The starting design is a 115-residue nanobody that sits against a set of strands and neighbouring loops on an acyl-CoA thioesterase from Eubacteriales.

Target: MRKYETEIRVIYADTDAMGIVYHTNYIKWFEAGRNEYLRQIGYPYSRLEEEGVWLPVAAVNCEYKAPARYDDILLIQTGVAEMKAATVIIKYEIYNKETGELLVTGNSKHAITDPQLKPIRLKKVNPDLFERIMSDI

Starting nanobody: EVQLVESGGGLVQTGDSLRLSCAASGSGFSDYNFAWFRQAPGKQRELVARVSSQGSTNYADFAKVRFTISRDTAKQTVYLQMSSLRPEDTAVYYCAVFDWGKRYWGQGTQVTVSS

Modelled complex:
Amino acid sequence: MRKYETEIRVIYADTDAMGIVYHTNYIKWFEAGRNEYLRQIGYPYSRLEEEGVWLPVAAVNCEYKAPARYDDILLIQTGVAEMKAATVIIKYEIYNKETGELLVTGNSKHAITDPQLKPIRLKKVNPDLFERIMSDI
Amino acid sequence: EVQLVESGGGLVQTGDSLRLSCAASGSGFSDYNFAWFRQAPGKQRELVARVSSQGSTNYADFAKVRFTISRDTAKQTVYLQMSSLRPEDTAVYYCAVFDWGKRYWGQGTQVTVSS
Repeated sequence: MRKYETEIRVIYADTDAMGIVYHTNYIKWFEAGRNEYLRQIGYPYSRLEEEGVWLPVAAVNCEYKAPARYDDILLIQTGVAEMKAATVIIKYEIYNKETGELLVTGNSKHAITDPQLKPIRLKKVNPDLFERIMSDI
Repeated sequence: EVQLVESGGGLVQTGDSLRLSCAASGSGFSDYNFAWFRQAPGKQRELVARVSSQGSTNYADFAKVRFTISRDTAKQTVYLQMSSLRPEDTAVYYCAVFDWGKRYWGQGTQVTVSS
């Protein structure tokens, strides 16, 4: 399973009064990693939408291993773990860039839909995207 | 599961160069992120360098001028080229793989830099 990487710097708006990242921000950063993954494979989210493919989130799982703090640089690793007919499972890992410490693991499950949120079969609707994703699994 | 075997350590003098190798066995080499860590006596293990499956590299501050990490998929091997070695680089050097929340370690190779 190929991994795609991006990074962010933690700002005060991301933290609680103790300067520790508030846990809901990791879900936001999973989205950042997912968007960058799609961009790096040639299908930025805007292109997906123009081609009639939406990826609404059905579930998110997040496991916190160690805290991140204000001004840390986080490496966000994203990859597709599983592709089914009308769903995709994406995995995430977040590391402290300077120490290499694993901070967070997680996954998200996405329905594959048209703009009206009706399920579609990606292999039929967009075979090029399907094959591109499958080449990395 | 992956197995990692480090080699290339030894006793060298200040200013010398040394190349560490990490041979990885098992499938999936091209998908792994690799790192070198080191642990000096009485200290915690610290990151030296990492290379992603996409070839992106990241270095600790002490390493970014003097050390180079690389990977060779054909040989299933990761390298750490160390130059301008100093006594403070004396440590056991470990190769590591990060695989979706799991971390696999080699047994380590000793690097000793004399003045």

Numbering runs sequentially along each chain, not by an antibody scheme. Every structure and effect here is a model's prediction, plausible but untested by experiment.

In CDR3, the binder's W100 lies against target M1, K3, T78, G79 and K91 through E93, and the backbone of W100 and G101 hydrogen-bonds to target E93. In CDR2, R50 forms a salt bridge with target E5, while Q54 reaches target R2 and K3. Framework L47 rests on target T99. Each design makes its swaps in the parent, the best binder so far.

We begin with D31→L/S56→N/N58→Y. The binder's D31 and N58 lie against target M1 and K97 respectively, hydrogen-bonding to their backbones, and S56 grazes target E5. These swaps are predicted to weaken binding greatly. The model finds no convincing placement for the nanobody, so there are no new contacts to explain the loss.

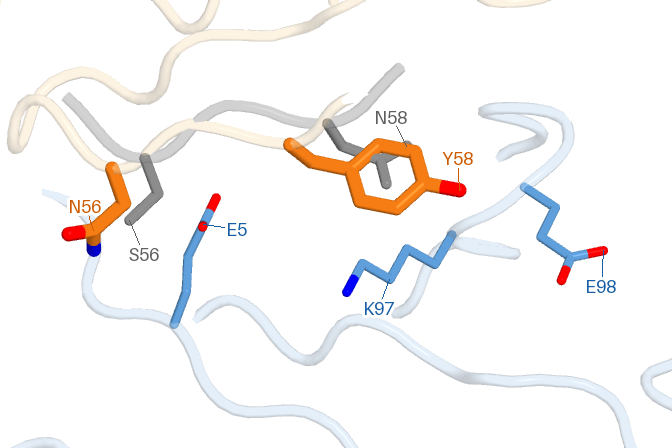
N58→Y and S56→N near target E5, K97 and E98, with old side chains gray, new ones orange and target residues blue. In every panel, a dashed line is a polar contact in that particular model; the description keeps to bonds found in a majority of the models.

Next comes S30→E/N33→D/F98→M. S30 has no steady partner, N33 hydrogen-bonds to target Q77, and F98 lies on target Y95, its backbone bonded to target K3. The result is a far tighter predicted binder, which becomes the parent. D33 keeps the Q77 bond and adds a salt bridge to K3, M98 also reaches target G100, and E30 stays free. The new charge pair plausibly helps, despite the nearby negative charge of target E5, though no swap is tested alone.

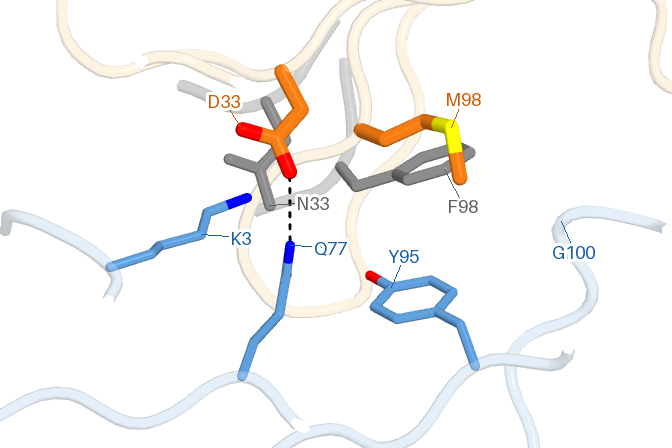
F98→M and N33→D with target K3, Q77, Y95 and G100.

In G55→E/N58→Y/M98→Y/R103→Q, G55 is free of the target, N58 holds target K97, M98 lies on target Y95 and G100, and R103 bonds to that glycine's backbone. After these swaps, the model shows a loss in affinity. Y58 lies on target K97 and E98, and Y98 bonds to the G100 backbone, but E55 and Q103 find no partner. The binder's S56 gains a bond to target E5 while R50 loses its salt bridge there, possibly a poor trade.

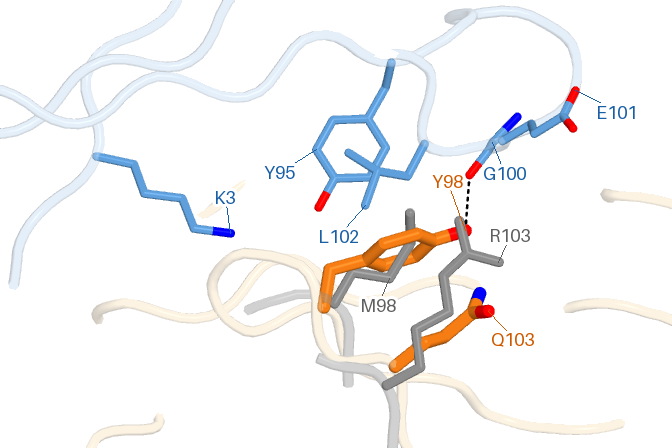
M98→Y and R103→Q with target K3, Y95 and G100 through L102.

Now consider D33→L/R50→H/D99→V/W100→D. D33 and R50 pair with target K3 and E5, D99 brushes K3, and W100 covers the patch around target G79 and K91. One would expect this variant to bind far more weakly than the parent. No reliable pose emerges, probably because two salt bridges go and a broad ring gives way to a small acid near target E93.

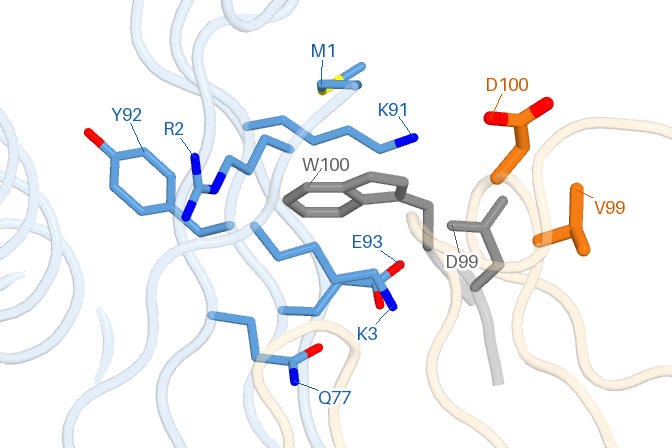
W100→D and D99→V overlaid on the parent's pose, with target M1, R2, K3, Q77 and K91 through E93.

D31→L/N58→Y/R103→Q replaces an aspartate that now only skims target M1 and K3, along with the side chains bonded to target K97 and G100. Introduced together, these swaps impair predicted binding. L31 lies on target R2, Y58 bonds to target E5 and touches L75 and K97, and Q103 is unengaged. The binder's R50 loses E5 and sits near the positive target K3, which may account for the decline.

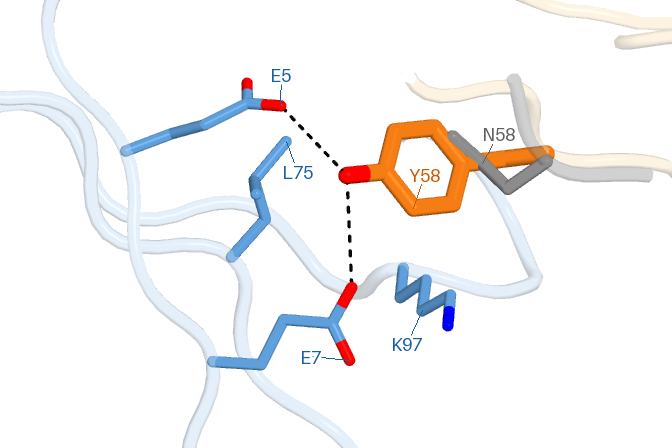
N58→Y with target E5, E7, L75 and K97.

D31→G/Q54→P/N58→F/R103→I changes the same three positions plus Q54, which lies on target R2 and bonds to the K3 backbone. The set sharply weakens modelled binding. The nanobody shifts, putting P54 on target K3 and E5, and F58 on target E98 through G100. Binder D33, L47 and R50 lose their holds on target Q77, T99 and E5. None of the new side chains can hydrogen-bond, so the interface may have lost bonds that keep it aligned.

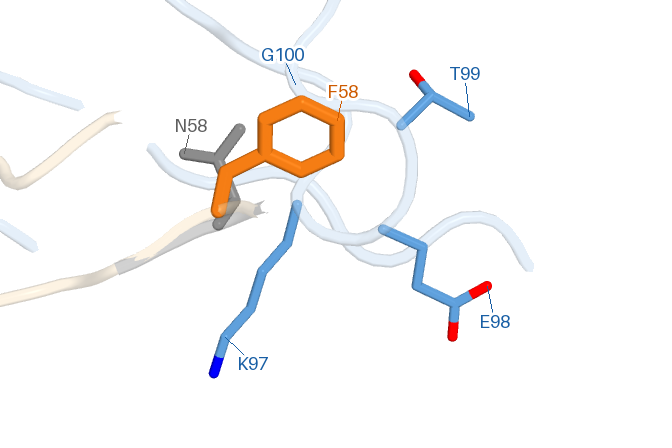
N58→F with the parent overlaid on the new pose, beside target K97 through G100.

With Y32→W/N58→Y/M98→Y, Y32 starts without a steady contact, N58 on target K97, and M98 on target K3, Y95 and G100. This design is a looser predicted binder than the parent. W32 stays free, Y58 lies on target K97 and E98, and Y98 keeps only Y95. Binder R50 and R103 let go of target E5 and G100, losses the added rings apparently do not repay.

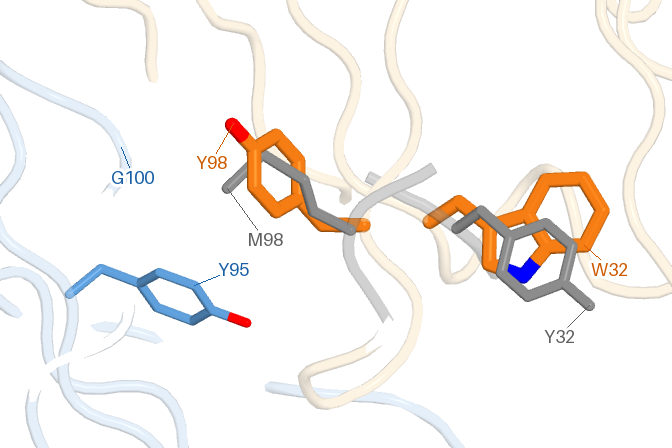
M98→Y and Y32→W with target Y95 and G100.

G55→L/N58→Y/M98→Y/R103→Q starts from the free G55, with N58 on target K97 and both M98 and R103 reaching target G100. The computed result is a large loss in affinity. The tyrosines sit as they do in the G55→E version, L55 and Q103 have no partner, and R50 keeps its salt bridge. Leucine thus seems less welcome than glutamate at 55, but the contacts do not say why.

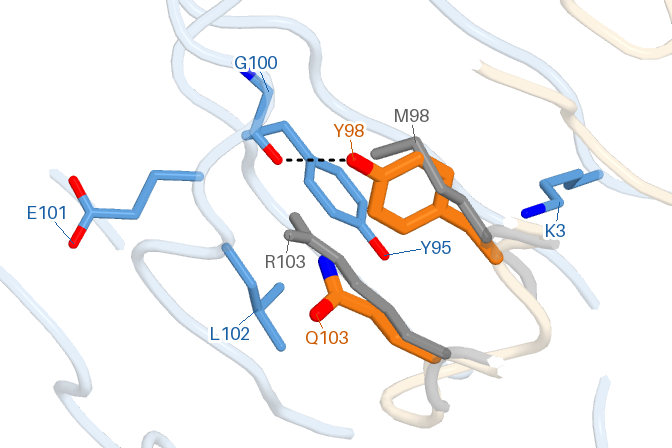
M98→Y and R103→Q beside target K3, Y95 and G100 through L102.

In G28→T/S56→N/M98→Y/R103→Q, G28 is unengaged, S56 grazes target E5, M98 lies on target Y95 and G100, and R103 bonds to G100. We would expect this variant to bind more tightly, and it becomes the parent. N56 hydrogen-bonds to E5 and Y98 to the G100 backbone, which Q103 only skims, while T28 stays free. Binder D31 regains target M1 and pairs with R2, although D33 loses its bridge to K3. Asparagine's longer reach may help by engaging E5 without displacing R50, but the swaps share the credit.

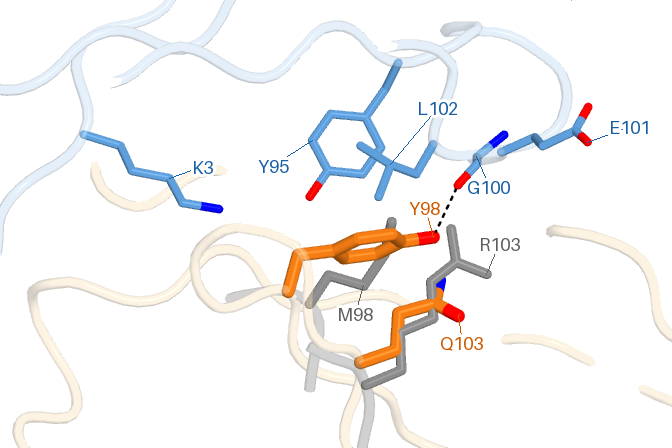
M98→Y and R103→Q shown against target K3, Y95 and G100 through L102.

D31→T/S52→R/N56→K/Y98→R follows. D31 holds target M1 and R2, S52 brushes target E5, N56 bonds to it, and Y98 engages target K3, Y95 and G100. In this parent, the swaps severely impair predicted binding. R52 bridges to target E5 and E7 but nears the positive K97, and R50 loses E5. T31 and K56 make only glancing contact, while R98 keeps the tyrosine's partners. Three positive side chains probably compete around one glutamate.

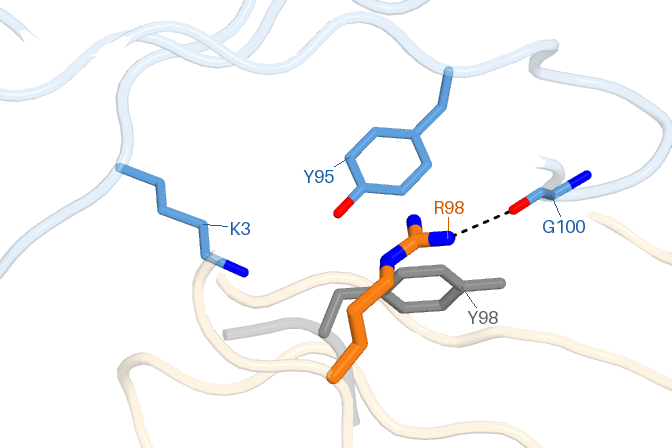
Y98→R with target K3, Y95 and G100.

D31→V/S52→T/N56→I/Y98→R revisits those positions, with their contacts to target M1, R2, E5 and the Y95 region. The combination greatly weakens computed binding. V31 touches M1 and R2 without bonding, T52 skims E5, I56 loses it, and R98 lacks the backbone bond to target K3. Binder Q54 regains K3 but leaves target Y4, E5 and Q40. Fewer polar links along this edge are a likely cost.

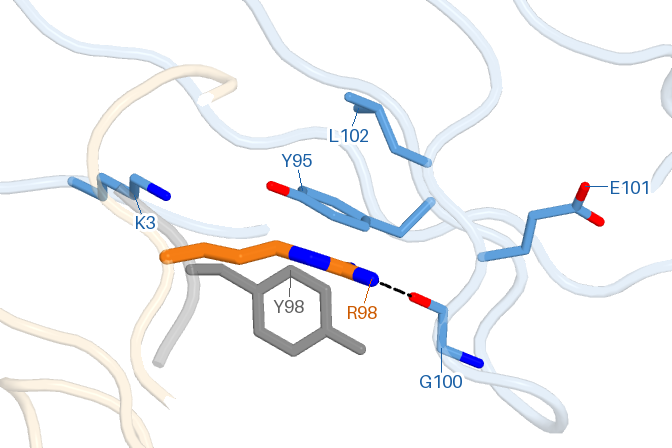
Y98→R beside target K3, Y95 and G100 through L102.

Take D31→I/D33→R/N56→F, where D31 holds target M1 and R2, D33 bonds to target Q77, and N56 bonds to target E5. This is a far looser predicted binder, and the model cannot settle on a pose. Arginine at 33 would plausibly repel target K3, and neither hydrophobic replacement can make its predecessor's side-chain bonds.

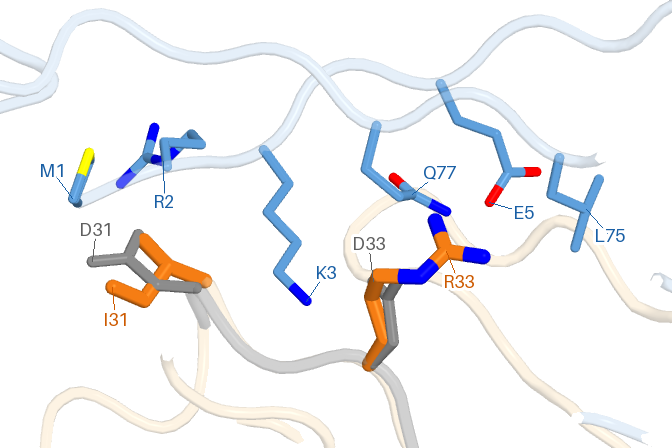
D33→R and D31→I overlaid on the parent's pose, with target M1 through K3, E5, L75 and Q77.

T28→G/N56→R/N58→Y restores glycine at a non-contacting position and replaces the asparagines bonded to target E5 and K97. Afterward, modelled affinity falls steeply. R56 only grazes E5, and Y58 lies on target K97 and E98. Binder D31 loses its bridge to target R2, and Q54 moves from target E5 and Q40 to R2 and K3. Opposite charge alone seems insufficient at 56, perhaps because arginine is too long.

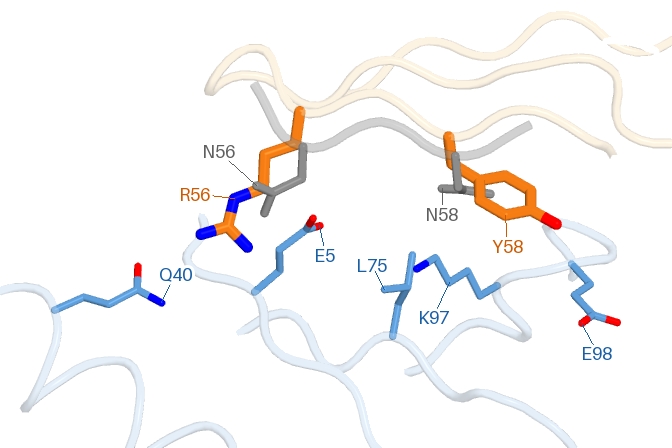
N58→Y and N56→R with target E5, Q40, L75, K97 and E98.

In D31→L/Y32→W/T57→I/N58→Y, D31 holds target M1 and R2, N58 holds target K97, and Y32 and T57 have no steady partners. This variant is expected to bind more tightly and becomes the parent. L31 lies on R2, Y58 on target K97 and E98, and W32 and I57 stay free. Binder D33 recovers its bridge to target K3, while Y98 and W100 lose backbone bonds to target K3 and E93. L31 and Y58 also appear in weaker designs, so their value probably depends on context, such as having both salt bridges and N56 in place.

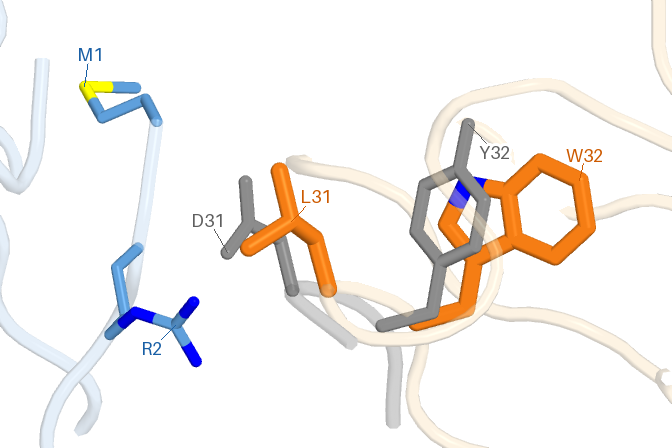
D31→L and Y32→W with target M1 and R2.

R50→K/N56→D/Y98→R/G101→D alters the residues holding target E5, the tyrosine on target Y95 and G100, and the glycine whose backbone bonds to target E93. Together they badly impair predicted binding, leaving no dependable pose. The new aspartates would face E5 and E93, so repulsion is a reasonable suspect.

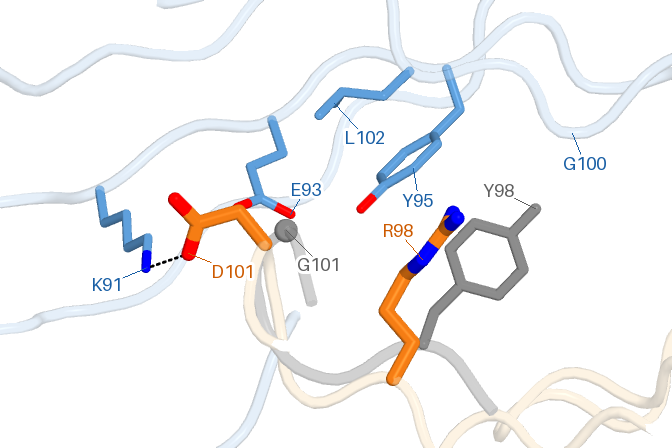
Y98→R and G101→D with target K91, E93, Y95, G100 and L102.

In L31→H/D33→S/Y98→K/G101→D, L31 starts on target R2, D33 on target K3 and Q77, Y98 on target Y95 and G100, and G101 on target E93. These swaps are predicted to weaken binding greatly. Again the model finds no trustworthy placement. Removing the K3 salt bridge and putting an acid beside E93 could both contribute.

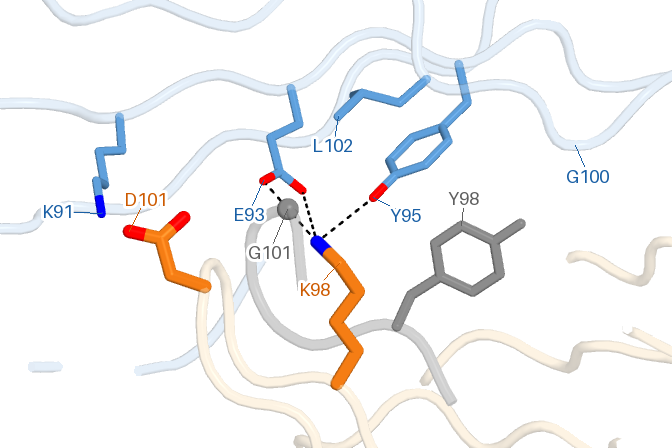
Y98→K and G101→D with target K91, E93, Y95, G100 and L102.

The best design overall is the one made by D31→L/Y32→W/T57→I/N58→Y, which also inherits T28, E30, D33, N56, Y98 and Q103. Its interface is confidently modelled, and its predicted binding is far stronger than the start's. It contains all three swaps from the very first design, a reminder that a result belongs to the whole sequence.

Final nanobody: EVQLVESGGGLVQTGDSLRLSCAASGSTFELWDFAWFRQAPGKQRELVARVSSQGNIYYADFAKVRFTISRDTAKQTVYLQMSSLRPEDTAVYYCAVYDWGKQYWGQGTQVTVSS

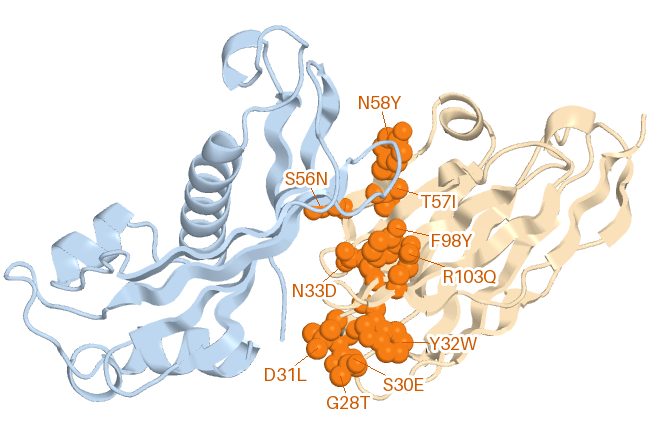
The final complex, with the target pale blue, the binder pale orange and side chains that differ from the start as orange spheres.

For this target, the predictions favor keeping the binder's W100 as a broad ring across target M1, K3, T78, G79, K91 and E93, with G101 bonding to E93 through its backbone. They favor an acid at binder position 33 for target K3 and Q77, R50 for target E5, and neutral amides at 54 and 56 to hydrogen-bond around E5 and Q40. Tyrosine or methionine at binder position 98 suits target Y95 and G100. Around the rim, L47 covers target T99, while L31 and Y58 suit target R2, K97 and E98 only in some backgrounds.

The predictions disfavor extra positive charge crowded around target E5, acids at binder positions 56 or 101, hydrophobic residues at 56, basic residues at 98, and leucine, arginine or serine at 33. Each of these appears only alongside other swaps, so treat them as cautions rather than isolated effects.